# Designing a minibinder against HI_1333

The chemical problem at this site on HI_1333, an RNA-binding protein from Haemophilus influenzae, is one of mixed surfaces. A glycine-rich loop offers mostly backbone, while the neighboring helices set leucine and isoleucine among charged side chains. A binder has to cover the greasy parts without stranding polar groups.

Target sequence: MTTLSTKQKQFLKGLAHHLNPVVMLGGNGLTEGVLAEIENALNHHELIKVKVAGADRETKQLIINAIVRETKAAQVQTIGHILVLYRPSEEAKIQLPRK

Starting binder, 82 residues: SPAAQREIGKYQAGVYTVQFLLNRGPPSAETLQKIQERLAIVQRKIRSTDDPEVKKQLKQWEKELVAMIAEAKAARAAAANQ

All structures here are predicted, and the binding outcomes are computed from them, not measured. Each mutant is built on the best design so far, the incumbent, and compared with it.

## The target's loop and its flanks

Following A13S/A72S, the complex is predicted to be less stable. Binder Ser13 keeps alanine's packing and backbone hydrogen bond with target Gly27, and position 72 makes no lasting contact either way. Binder Val18 and Lys34 lose target Leu62, but the contacts don't reveal which edit is responsible.

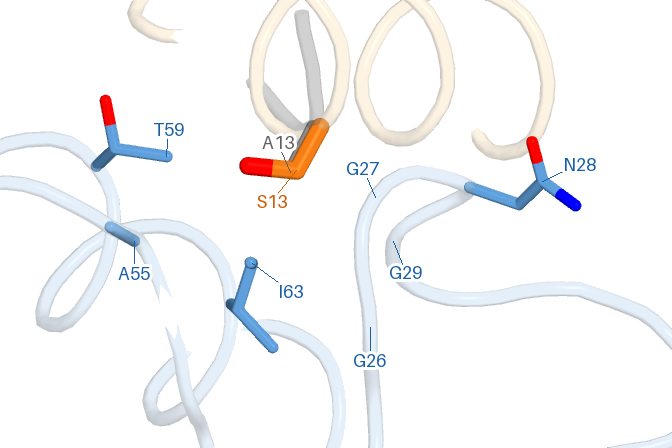
A13S near target Gly27, Thr59 and Ile63, with the old side chain gray, the new one orange and target residues blue. Each close-up shows one of several predicted models, with close polar atoms joined by dashes; the text goes by what most predictions agree on, which may be fewer bonds.

The F20E/R38H mutant is predicted to bind far worse. Binder Phe20 originally lies against target Leu30, Thr31, Glu32 and Leu35, while binder Arg38 hydrogen-bonds to target Thr59. The mutant has no reliable docking geometry, so I can only suspect that a carboxylate suits those leucines and the nearby acid poorly.

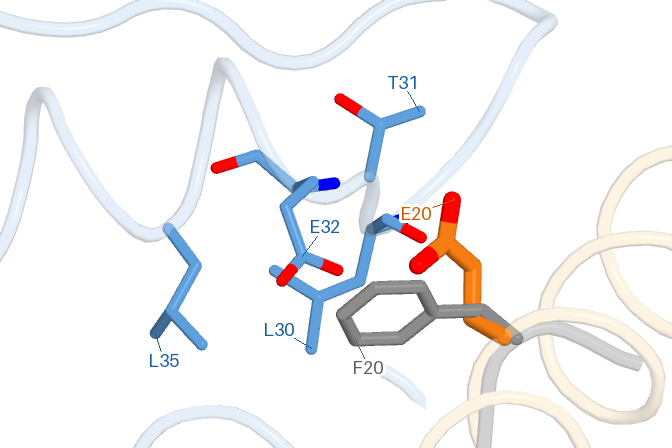
F20E overlaid on the earlier pose, with target Leu30, Thr31, Glu32 and Leu35.

With Q12Y/I41Y, predicted affinity falls. Binder Tyr41 keeps isoleucine's contact with target Glu58 and adds a hydrogen bond to target Asp56. However, binder Tyr12 only grazes target Gly27, giving up glutamine's hydrogen bond to that backbone, and binder Val18 and Lys34 lose target Leu62.

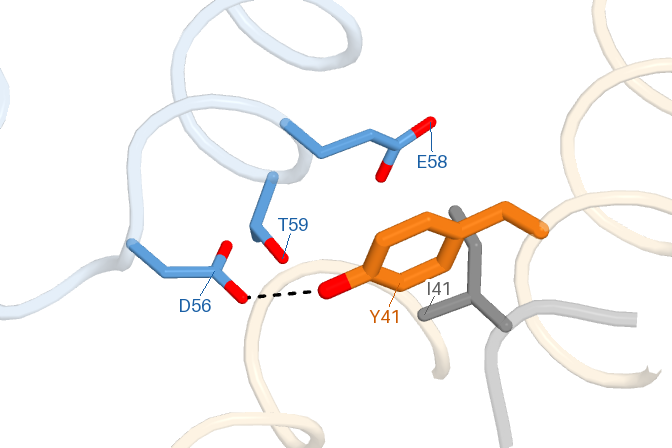
I41Y beside target Asp56, Glu58 and Thr59.

Next is F20K/R38L, which falls far short of the incumbent in modelled binding. Again the phenyl ring and the arginine's hydrogen bond are removed, and no trustworthy pose emerges. Both charges fare badly at binder position 20, suggesting a need for hydrophobic bulk, though each comes with an edit at 38.

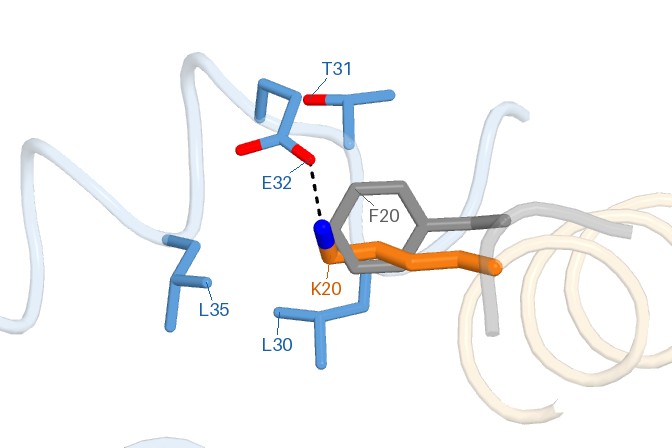
F20K with target Leu30, Thr31, Glu32 and Leu35.

## Helix 2 and the ends of helix 1

The computed effect of R38F/L39Y is improved binding. Binder Phe38 trades arginine's hydrogen bond for packing against target Thr59 and Leu62, plausibly a better match for that leucine. Position 39 has no consistent target contact before or after, while binder Thr31 gains a hydrogen bond to target Asn65. This mutant becomes the incumbent.

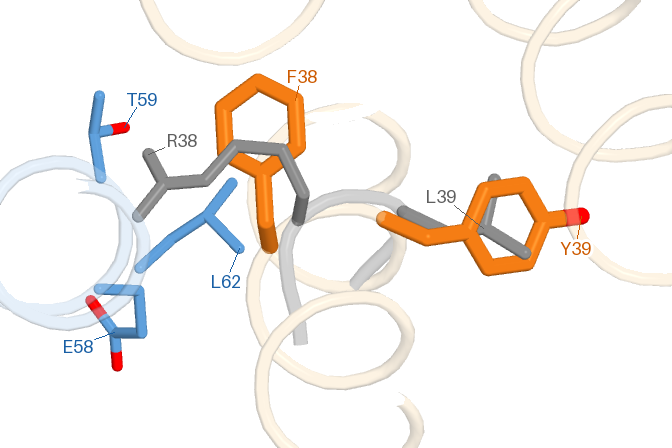
R38F/L39Y near target Glu58, Thr59 and Leu62, with the old binder overlaid on the new pose.

Following Y16W/R24K, the modelled complex is much less stable. Binder Trp16 rests on target Asn28, as tyrosine does. Binder Arg24 forms salt bridges with both target Glu32 and Glu70, whereas lysine keeps only the one to Glu32. Either edit could account for the drop.

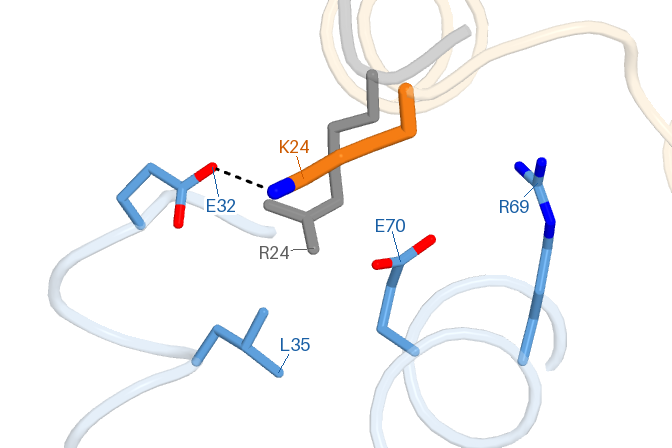
R24K among target Glu32, Leu35, Arg69 and Glu70.

The K10L/R24A mutant is expected to bind worse. Binder position 10 shifts from target Ala55 to Asp56, gaining a backbone hydrogen bond. Binder Ala24 reaches neither target glutamate, and losing those salt bridges is a likely cost.

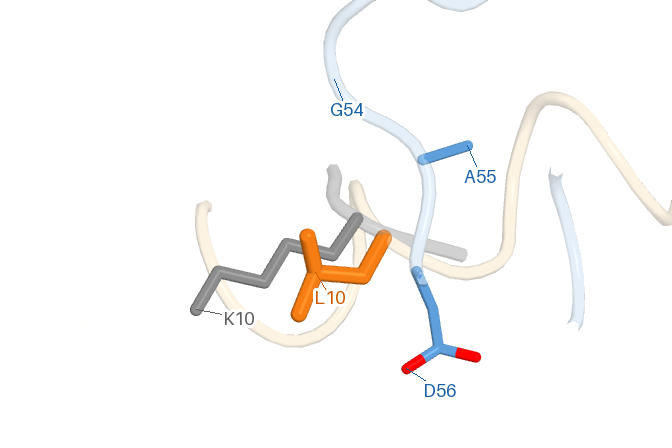
K10L beside target Gly54, Ala55 and Asp56.

With K34F/Q60E, predicted affinity rises. Binder Lys34 lies against target Leu62 and Asn65; phenylalanine covers Leu62, Ile63 and Ala66, a nonpolar patch that should suit a ring. Binder position 60 stays off the interface, and binder Lys10 and Tyr11 pick up target Asp56. Both edits carry forward.

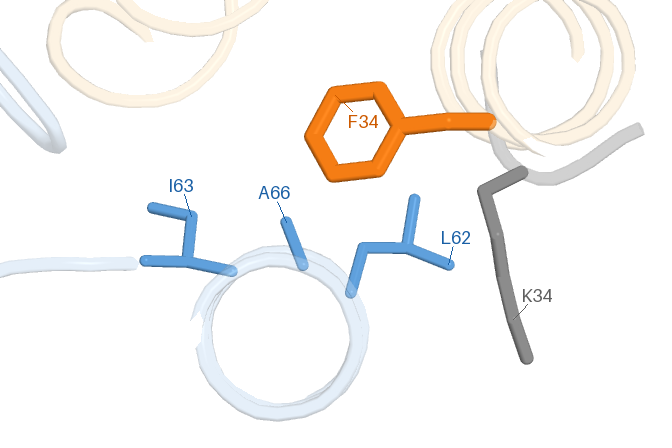
K34F near target Leu62, Ile63 and Ala66, with the old binder overlaid on the new pose.

The binder carrying E30R/F38A outperforms the incumbent in predicted binding. Binder Arg30 leans on target Arg69, as the glutamate does, and binder Ala38 gives up target Thr59 and only brushes Leu62. Meanwhile, binder Val18 regains target Leu62, and binder Ser28 and Thr31 hydrogen-bond to target Arg69. Charge pairing cannot explain this; perhaps removing a ring lets the helices settle differently. This is the new incumbent.

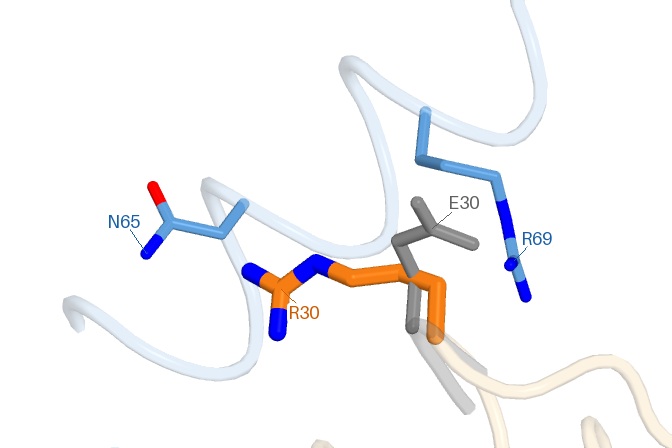
E30R with target Asn65 and Arg69.

## The contact face of helix 1

The computed effect of Y16R/L21N is weaker binding. Binder Arg16 keeps tyrosine's contact with target Asn28 and adds a hydrogen bond to it. Binder Asn21 loses leucine's packing on target Glu70 and merely skims the surrounding residues. The new bond may not repay the lost nonpolar surface.

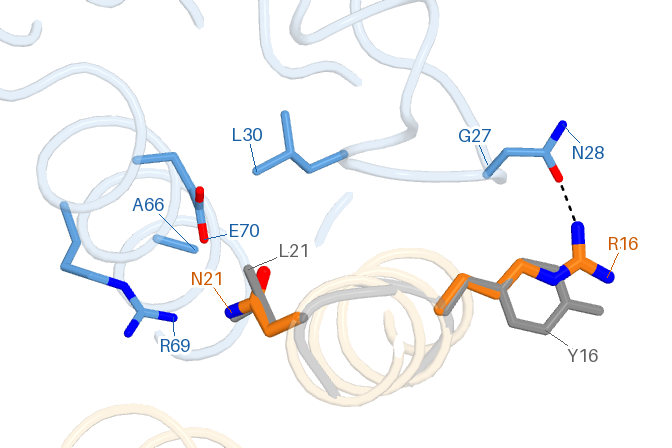
Y16R/L21N with target Asn28, Leu30, Ala66, Arg69 and Glu70.

Following F20Y/E37I, the complex is predicted to be about as stable. Binder Tyr20 retains phenylalanine's contacts except target Leu35, and binder Ile37 packs against target Leu62, which glutamate hardly reaches. Binder Val18 loses that leucine, and binder Arg24 loses its bridge to target Glu32. Gains and losses may cancel, and the incumbent stays.

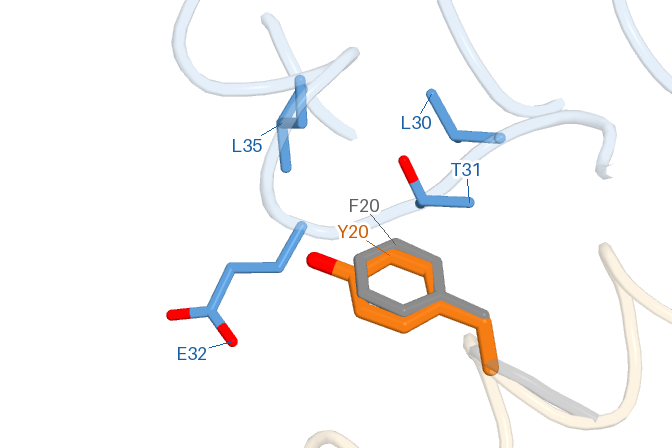
F20Y against target Leu30, Thr31, Glu32 and Leu35.

The A13S/A38N mutant is predicted to bind about as well. Binder Ser13 sits on target Gly27 like alanine, while binder Asn38 makes fuller contact with target Leu62 and binder Val18 loses it. Serine at 13 therefore seems tolerable in this setting.

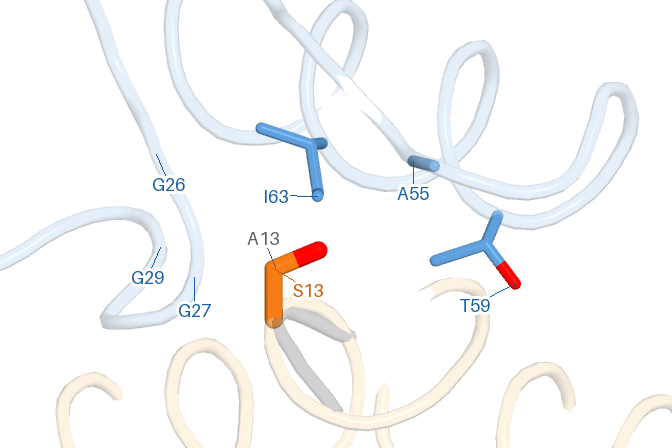
A13S near target Gly26, Gly27, Gly29 and Ile63.

## Around target Thr59 and the interface rim

With A13V/G14L, predicted affinity falls sharply. Binder Val13 adds target Ile63 to its Gly27 contact, and binder Leu14 presses on target Thr59 and Leu62, where glycine makes little contact. Binder Lys10 and Tyr11 both lose target Asp56, suggesting that the added bulk displaces this end of the helix.

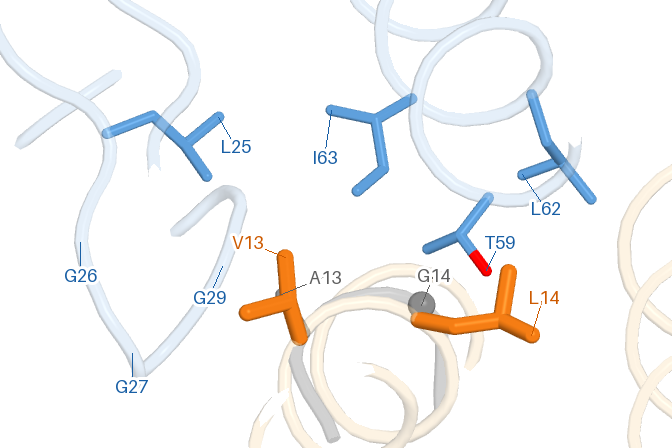
A13V/G14L with target Gly27, Thr59, Leu62 and Ile63.

The binder carrying R24K/E37Q roughly matches the incumbent in modelled binding. Of arginine's two salt bridges, binder Lys24 keeps the one to target Glu70, and binder Gln37 stays as marginal to target Leu62 as glutamate. One bridge apparently suffices here, which casts suspicion on Y16W in the earlier pair, although the background differs.

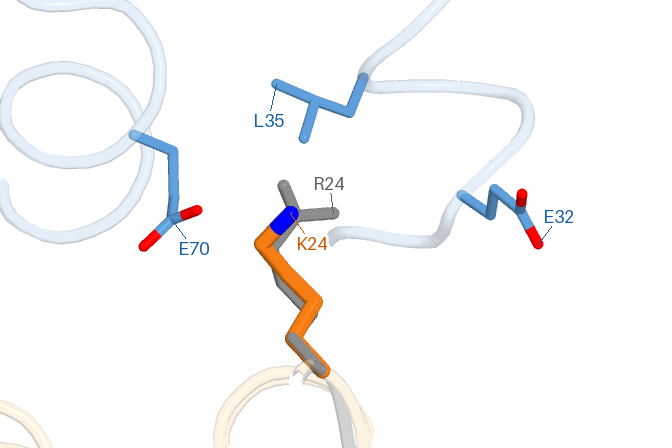
R24K with target Glu32, Leu35 and Glu70.

The computed effect of R30S/E37L is essentially neutral. Binder Ser30 replaces arginine's packing on target Arg69 with a hydrogen bond, and binder Leu37 closes onto target Leu62. Arginine thus looks dispensable at 30, and extra packing at 37 again brings no net gain.

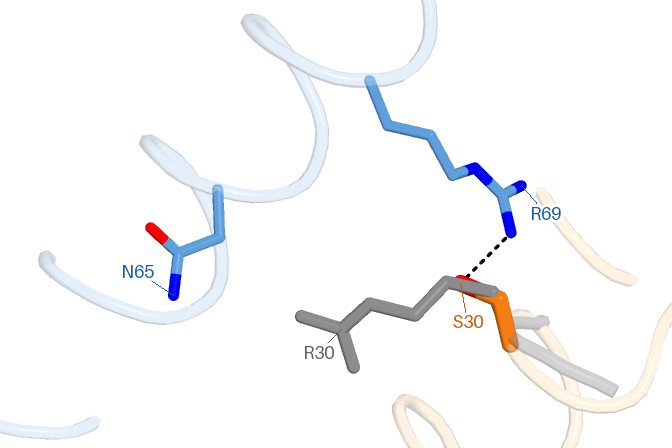
R30S beside target Asn65 and Arg69.

Following G14N/A38I, the predicted complex is far less stable. Binder Asn14 fills the space beside target Thr59 and Ile63 and hydrogen-bonds to the Thr59 backbone, while binder Ile38 reaches further onto target Leu62 than alanine. Yet binder Lys10 loses its backbone bond to target Asp56, binder Tyr11 its packing there, and binder Ala13 its contact with target Gly27. Crowding at 14 is again the suspect, though never tested alone.

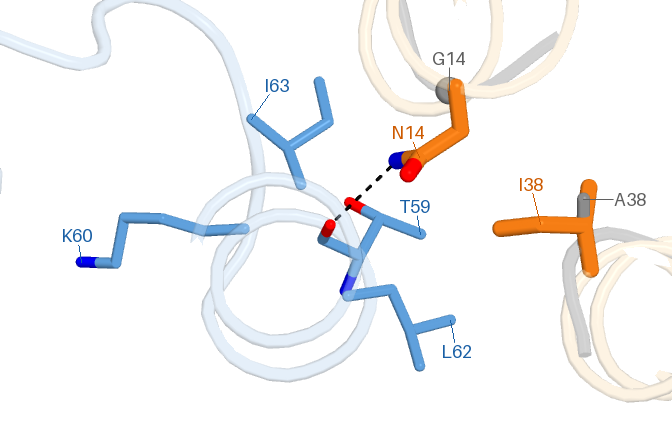
G14N/A38I with target Thr59, Lys60, Leu62 and Ile63.

## What this surface asks of a binder

The best design is the incumbent left by E30R/F38A. It differs from the start by E30R/K34F/R38A/L39Y/Q60E and is predicted to bind far better, with a confidently modelled interface.

Final sequence: SPAAQREIGKYQAGVYTVQFLLNRGPPSARTLQFIQEAYAIVQRKIRSTDDPEVKKQLKEWEKELVAMIAEAKAARAAAANQ

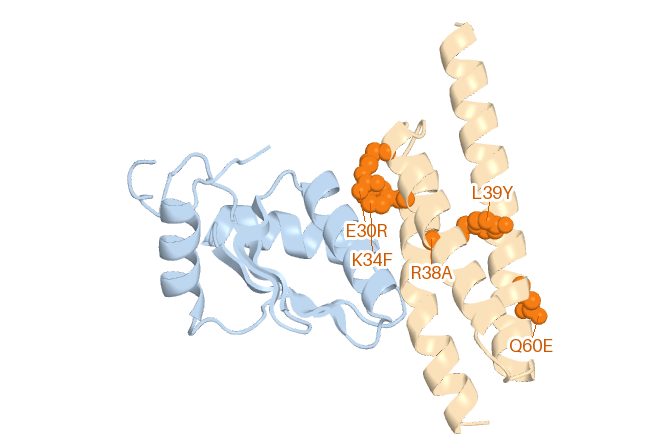
The final complex, with the target pale blue, the binder pale orange and side chains that differ from the start as orange spheres.

On binder helix 1, the predictions favor glycine at 14 and a small residue at 13, apparently so that Lys10 and Tyr11 can reach target Asp56. Binder Gln12 and Thr17 hydrogen-bond to the target's backbone at Gly27 and Leu30, and binder Tyr16 covers target Asn28. The favored designs also keep an aromatic ring at 20 by target Leu30, leucine at 21, and a positive charge at 24 facing target Glu32 and Glu70.

On helix 2, they favor phenylalanine at 34 over target Leu62 and Ala66, with alanine sufficient at 38. Binder Ser28, in the preceding loop, and Thr31 hydrogen-bond to target Arg69, while binder Ile41 and Arg44 engage target Glu58. Positions 30 and 37 look permissive.

Since every edit comes paired, these assignments remain inferences. The predictions argue most strongly against a charge at binder position 20 or added bulk at 14, and against assuming that a new contact pays when it displaces existing ones.